Binder design against a thioesterase domain-containing protein from Agaricus bisporus

The target is a thioesterase domain-containing protein from Agaricus bisporus.

Target sequence: MSSSQRKVWLDPASLADEGDISEIGGNLPDHIKQQSLNVYLNMGVSTPSRFGYKLGRSVKWIEYSIHKNPERNGRAEAITLGEIVVTEDMLNGADTFHGACLAYLIDICGNGPVVIFGLDRGLITTGISQSLNVTFHSPAHLGDCLRIKSTCFGVGKRIRTAKCEIYEKESGRMICSGLLTTMEPDASRL

Starting minibinder sequence: SAIEELAEYLVELNKEAQDEPLDLFRWYIKRAAYAFLAPDNDPDIEIDVDVKRHGNGGATVIINVAYYGSKNVKYRDYEIDLSGDEPIVRKLPR

Structure prediction before any mutation:
Amino acid sequence: MSSSQRKVWLDPASLADEGDISEIGGNLPDHIKQQSLNVYLNMGVSTPSRFGYKLGRSVKWIEYSIHKNPERNGRAEAITLGEIVVTEDMLNGADTFHGACLAYLIDICGNGPVVIFGLDRGLITTGISQSLNVTFHSPAHLGDCLRIKSTCFGVGKRIRTAKCEIYEKESGRMICSGLLTTMEPDASRL
Amino acid sequence: SAIEELAEYLVELNKEAQDEPLDLFRWYIKRAAYAFLAPDNDPDIEIDVDVKRHGNGGATVIINVAYYGSKNVKYRDYEIDLSGDEPIVRKLPR
Repeated sequence: MSSSQRKVWLDPASLADEGDISEIGGNLPDHIKQQSLNVYLNMGVSTPSRFGYKLGRSVKWIEYSIHKNPERNGRAEAITLGEIVVTEDMLNGADTFHGACLAYLIDICGNGPVVIFGLDRGLITTGISQSLNVTFHSPAHLGDCLRIKSTCFGVGKRIRTAKCEIYEKESGRMICSGLLTTMEPDASRL
Repeated sequence: SAIEELAEYLVELNKEAQDEPLDLFRWYIKRAAYAFLAPDNDPDIEIDVDVKRHGNGGATVIINVAYYGSKNVKYRDYEIDLSGDEPIVRKLPR
């Protein structure tokens, strides 16, 4: 780590290894999987007193990967695939999966592929949320098993964007989709 | 040149990484390749690396560089032989 370079908000390599990567699939080396998971956990998922702990802890990670997209002339795309089962504490007053829970999942899960894309290139691409756009397509209900697929198509110097798609595992029904844009924090705040 | 500077760096990296798993060694090479060949985090340069170790401590590295410009993608592919103290860089035909 270059101590003479500009400061960064969160260096994945500086985080303790607290999560288990043994069941996370995909084509990335173990240390990239571990650092990516450490970032996820540092976002309040490993500390019971933090906002969203219970919801974020309910996500089971399935895959961390980088794939070449032949339709985009071989350009790399980073993906994360998570899974969550809807429990009673996630429901709104109409007994469907709460829209705010879905938005939270996009916010915390969408960051994953951005971090992965950076780590694969030796870059630190962690940042703070700047914009969150969510479209709700269909309701989800208690007991539904949902897949959370997040994709990063590239990273800019300060602005990073990921697509997130949350769909029912068995039927493929799209529950919600969104875009998360993150940014490197202002240098004056570091 | 940047590819020759990278190759010199990889000779030392190979010596230091003899006990590292192949996947981790390949990733170290990929990070180095980005640092030397894609300065300033140029989003239009994408690099892939493959590596094969030999039983004598040497290695052969394949580096594929794609340049995504405004017209057509350009490719520069290299083979770097790390078997000796001086690396041998060969530009591969497309």

All structures and binding outcomes here are predicted by computation, and none is measured.

The first design, Y34D/D48N, ranks far worse than the starting binder. At the start, Y34 in the binder's second helix lies against target R121 and hydrogen-bonds to it, while D48 in the first strand forms a salt bridge with target K68. The variant has no reliably predicted binding mode. Losing the aromatic ring, the charge pair or both could be responsible.

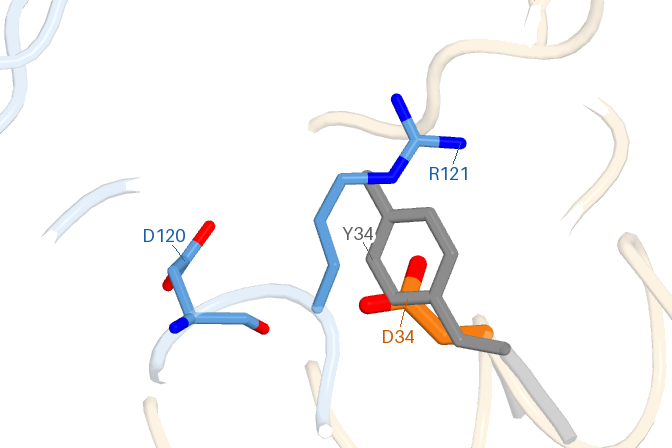
Y34D beside target D120 and R121, with the old side chain in gray, the new one in orange and target residues in blue. The close-ups each come from a single predicted structure, whose polar contacts are dashed; the text counts only contacts that most of the models share.

P43F/D44T, in the loop before the binder's first strand, underperforms in silico. F43 keeps proline's backbone hydrogen bond to target R75 and reaches target L123 and V155. However, T44 makes no lasting contact where aspartate had a salt bridge with R75, and binder E46 loses its hold on target R75 and the A76 backbone. The added hydrophobic contact apparently does not make up for these losses.

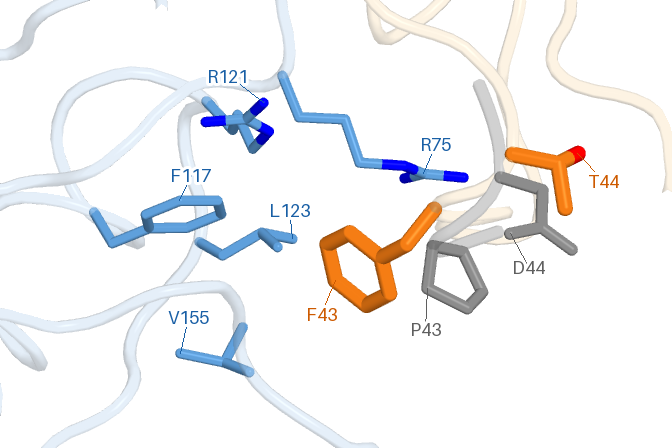
P43F/D44T with target R75, F117, R121, L123 and V155.

With D40Y/D44V, the design ranks far worse. Binder D40 only grazes target K157 beforehand, whereas D44 pairs with target R75, and afterwards the complex cannot be modelled with confidence. Removing two acidic loop residues near basic target side chains is a plausible cause, though their effects cannot be separated.

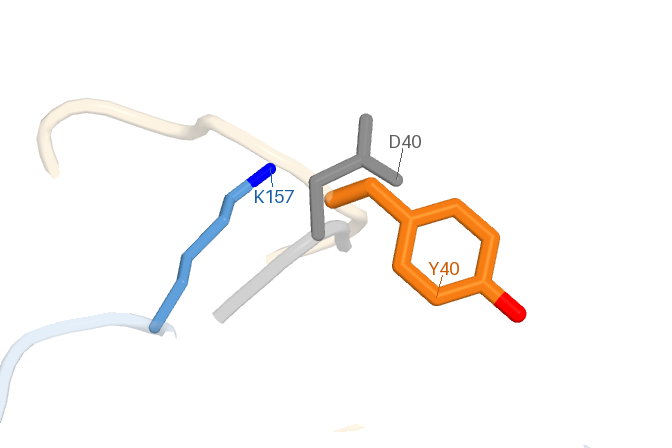
D40Y near target K157, with the variant laid onto the earlier design's pose.

N41D/P43D is predicted to be harmless, ranking about level with the starting binder. D41 rests against target L123 as the asparagine did, and D43 retains the hydrogen bond to target R75, which uses the binder's backbone and so needs no particular side chain. With no gain, the pair is not carried forward.

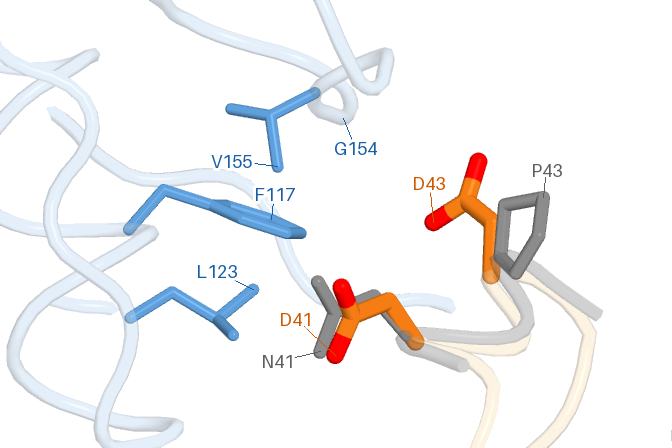
N41D/P43D with target F117, L123, G154 and V155.

D48H on its own ranks worse. The aspartate's salt bridge with target K68 gives way to a marginal contact. Histidine carries no negative charge to pair with lysine, which suggests that the charge is what makes this strand position useful.

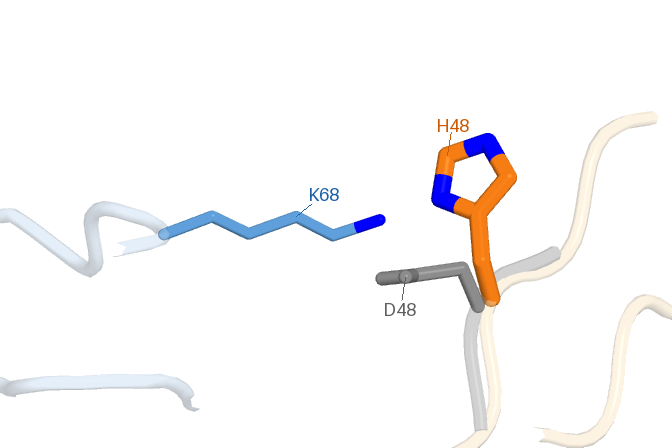
D48H next to target K68.

N41F/V73I outperforms the starting binder in silico and becomes the best design so far. In the binder loop, N41 met only target L123, but F41 also spreads over target V155, G156 and K157. A broad nonpolar ring suits this patch of aliphatic side chains and glycine backbone. In the binder's third strand, the longer I73 settles against target N73, which valine scarcely reached. Either substitution, or both, may supply the gain.

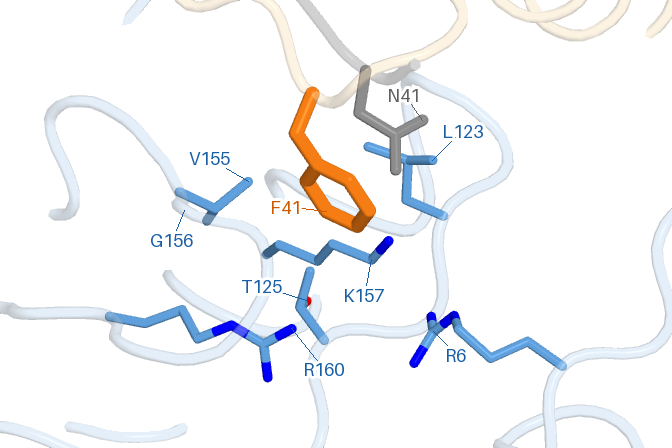
N41F among target R6, L123, T125, V155, G156, K157 and R160.

F41D is predicted to be harmful relative to this new best. The aspartate only brushes target L123 and gives up V155, G156 and K157. Since binder I73 is unchanged, this design shows that phenylalanine contributes in its own right, probably by covering surface that a small charged group cannot.

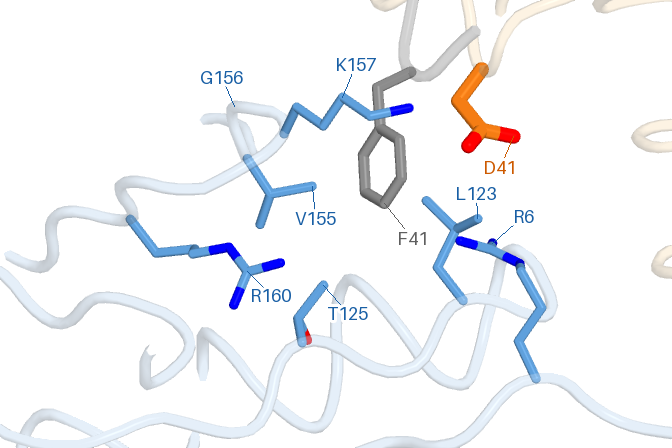
F41D among target R6, L123, T125, V155, G156, K157 and R160.

Y34F/F41L ranks far below the best design so far. F34 stays against target R121, and the tyrosine it replaces has no hydrogen bond there in the current model, so the contacts reveal no loss at that position. L41 holds target L123 and V155 but misses G156 and K157, and binder E46 comes away from target R75 and the A76 backbone. Thinner coverage and a shifted strand may explain the drop, but neither substitution is isolated.

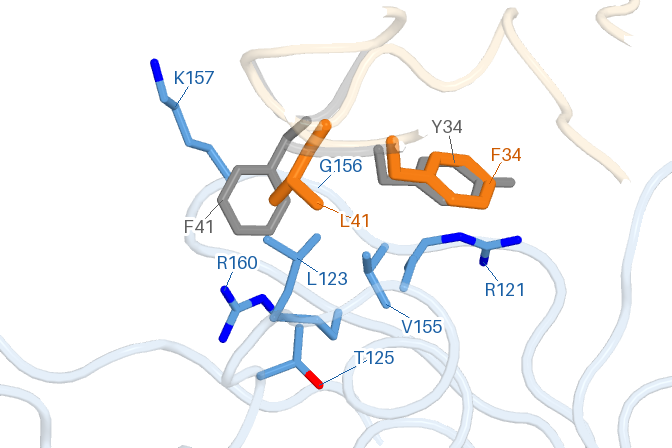
Y34F/F41L with target R121, L123, T125, V155, G156, K157 and R160.

The design carrying W27E/E46R underperforms by a wide margin. In the best design so far, W27 in the binder's second helix leans on target I32 and hydrogen-bonds to the backbone of target L119. E46 in the first strand lies along target R75 and bonds to the A76 backbone. No dependable pose emerges for the variant, which both trades a large ring for an acid and puts a positive charge beside a target arginine. Either could be disruptive.

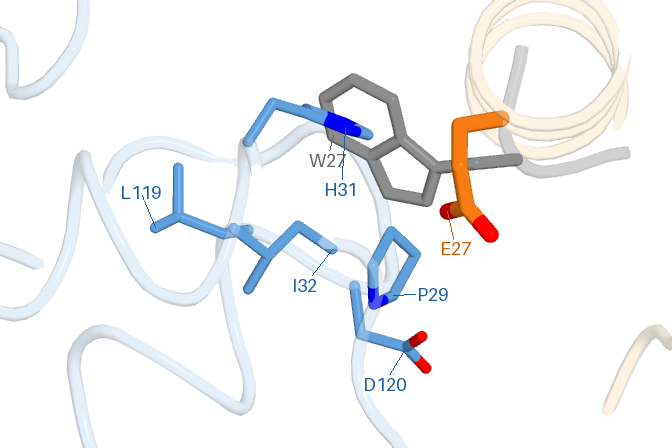
W27E with target P29, H31, I32, L119 and D120.

A35I/D48I also ranks far worse. Binder A35, in the second helix, had only a faint contact with target M1, and D48 had its salt bridge with target K68. The prediction no longer places the binder reliably. Isoleucine cannot pair with lysine, in keeping with the D48H result, but the extra bulk at position 35 may contribute too.

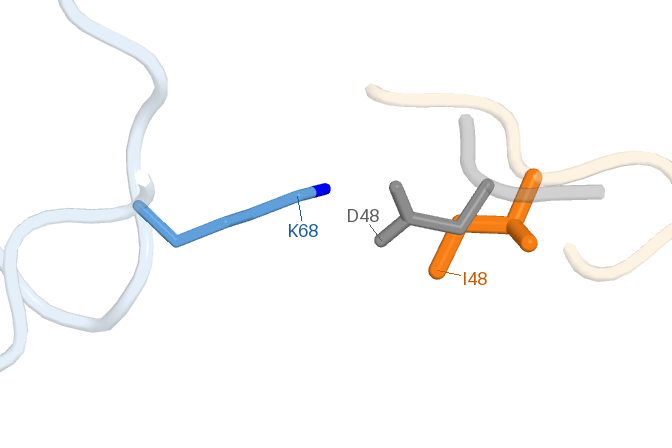
D48I next to target K68.

E46L alone is predicted to be very harmful. Glutamate's contact with target R75 and its hydrogen bond to the A76 backbone are replaced by glancing contacts with target K68, G74, A76 and R121. Farther away, binder K30 no longer sits against target D120. Leucine's side chain cannot hydrogen-bond and is a poor match for basic surroundings, so the carboxylate seems important for seating the binder.

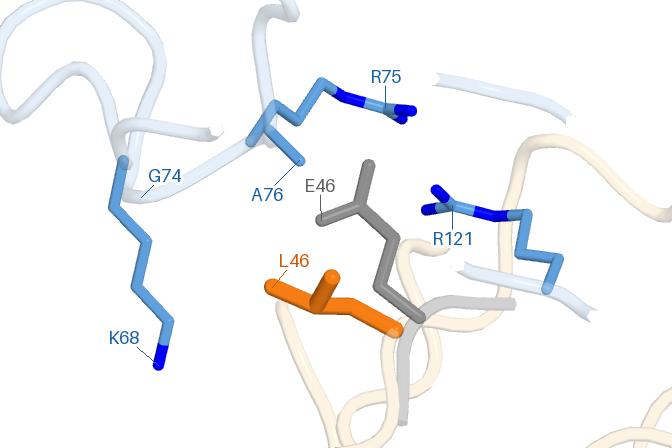
E46L with target K68, G74, R75, A76 and R121.

D44Y ranks worse than the best design so far. The salt bridge from this loop position to target R75 disappears, and tyrosine finds no steady partner. Binder E46 picks up a salt bridge with R75, evidently without full compensation. This single substitution suggests that losing D44 was also part of the cost in the designs containing D44T and D44V.

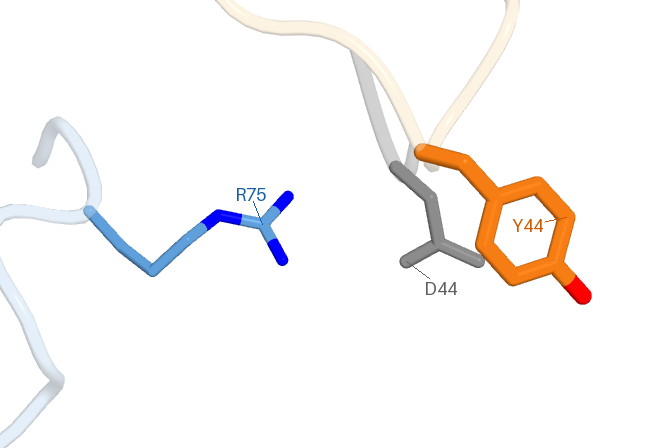
D44Y next to target R75.

L24N, in the binder's second helix, is predicted to be helpful and joins N41F/V73I in the best design so far. Leucine simply rested against target H31, whereas asparagine keeps that contact and adds a hydrogen bond. An amide suits the polar histidine ring, which is a likely reason for the gain. Binder D40 also comes into contact with target L123.

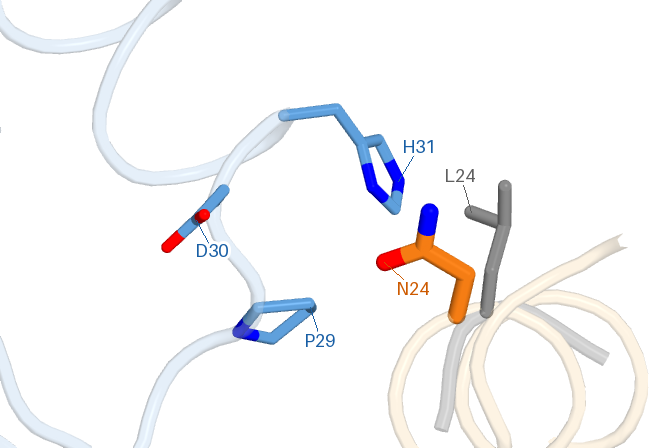
L24N with target P29, D30 and H31.

P43G underperforms heavily in silico. The backbone hydrogen bond to target R75 survives, but binder D40 leaves target L123. Binder E46 loses target R75 and the A76 backbone, forming a salt bridge with target R121 instead. Glycine may leave the loop too flexible to position its neighbors. Aspartate was tolerated here in N41D/P43D, so proline itself does not appear essential.

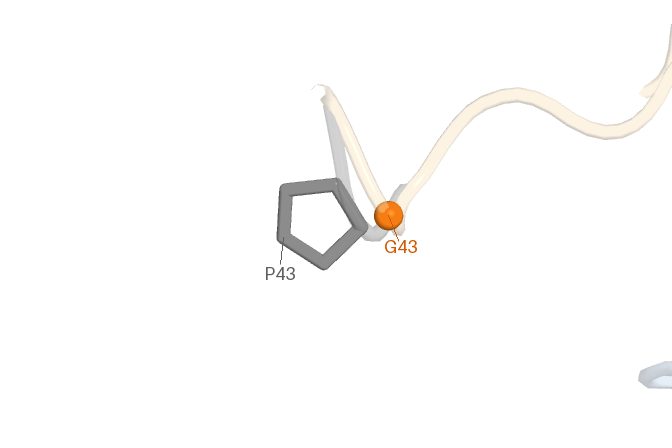
P43G, with no target residue close enough to be drawn.

Y68W, in the binder's second strand, ranks far worse. Tyrosine hydrogen-bonds to the backbone of target N73 and lies against both N73 and R75. Tryptophan keeps only the R75 contact, while binder E46 gains a salt bridge with target R121. The larger ring lacks tyrosine's hydroxyl and probably cannot make the same fit with the target loop.

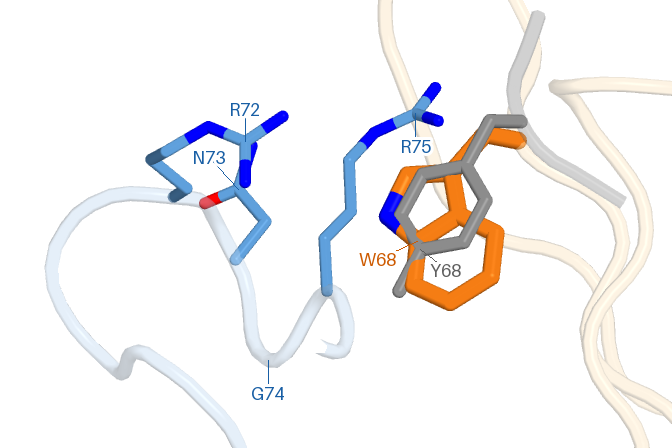
Y68W with target R72, N73, G74 and R75.

The best design overall carries L24N/N41F/V73I. It ranks far better than the starting binder, and its interface is predicted with confidence.

Final sequence: SAIEELAEYLVELNKEAQDEPLDNFRWYIKRAAYAFLAPDFDPDIEIDVDVKRHGNGGATVIINVAYYGSKNIKYRDYEIDLSGDEPIVRKLPR

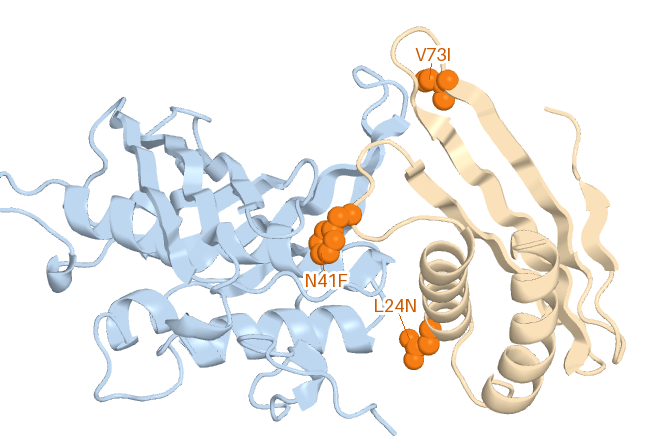
The final complex, with the target in pale blue, the binder in pale orange and side chains that differ from the start as orange spheres.

For this target, the predictions favor acidic binder residues facing the basic strands: D44 paired with target R75, D48 paired with target K68, and E46 lying along R75 while bonding to the A76 backbone. They also favor a broad aromatic side chain at binder position 41, where phenylalanine covers target L123, V155, G156 and K157. Target N73 is met by binder Y68, which bonds to its backbone, and by binder I73, although the isoleucine's separate contribution is unknown.

On the binder's second helix, the predictions prefer a hydrogen-bonding amide to leucine at position 24, opposite target H31. In the final model, binder W27 contacts target P29, H31 and D120, binder K30 pairs with target D120, binder R31 lies against target G122, and binder Y34 meets target R121. These are reasonable to keep, but W27 and Y34 were changed only alongside other residues, and K30 and R31 were never varied.

The predictions argue against removing the negative charge at binder positions 44, 46 or 48, replacing F41 with a small acid, putting glycine at 43 or enlarging Y68 to tryptophan. A new contact elsewhere is not expected to be enough when a substitution breaks the polar contacts around target N73, R75 and A76.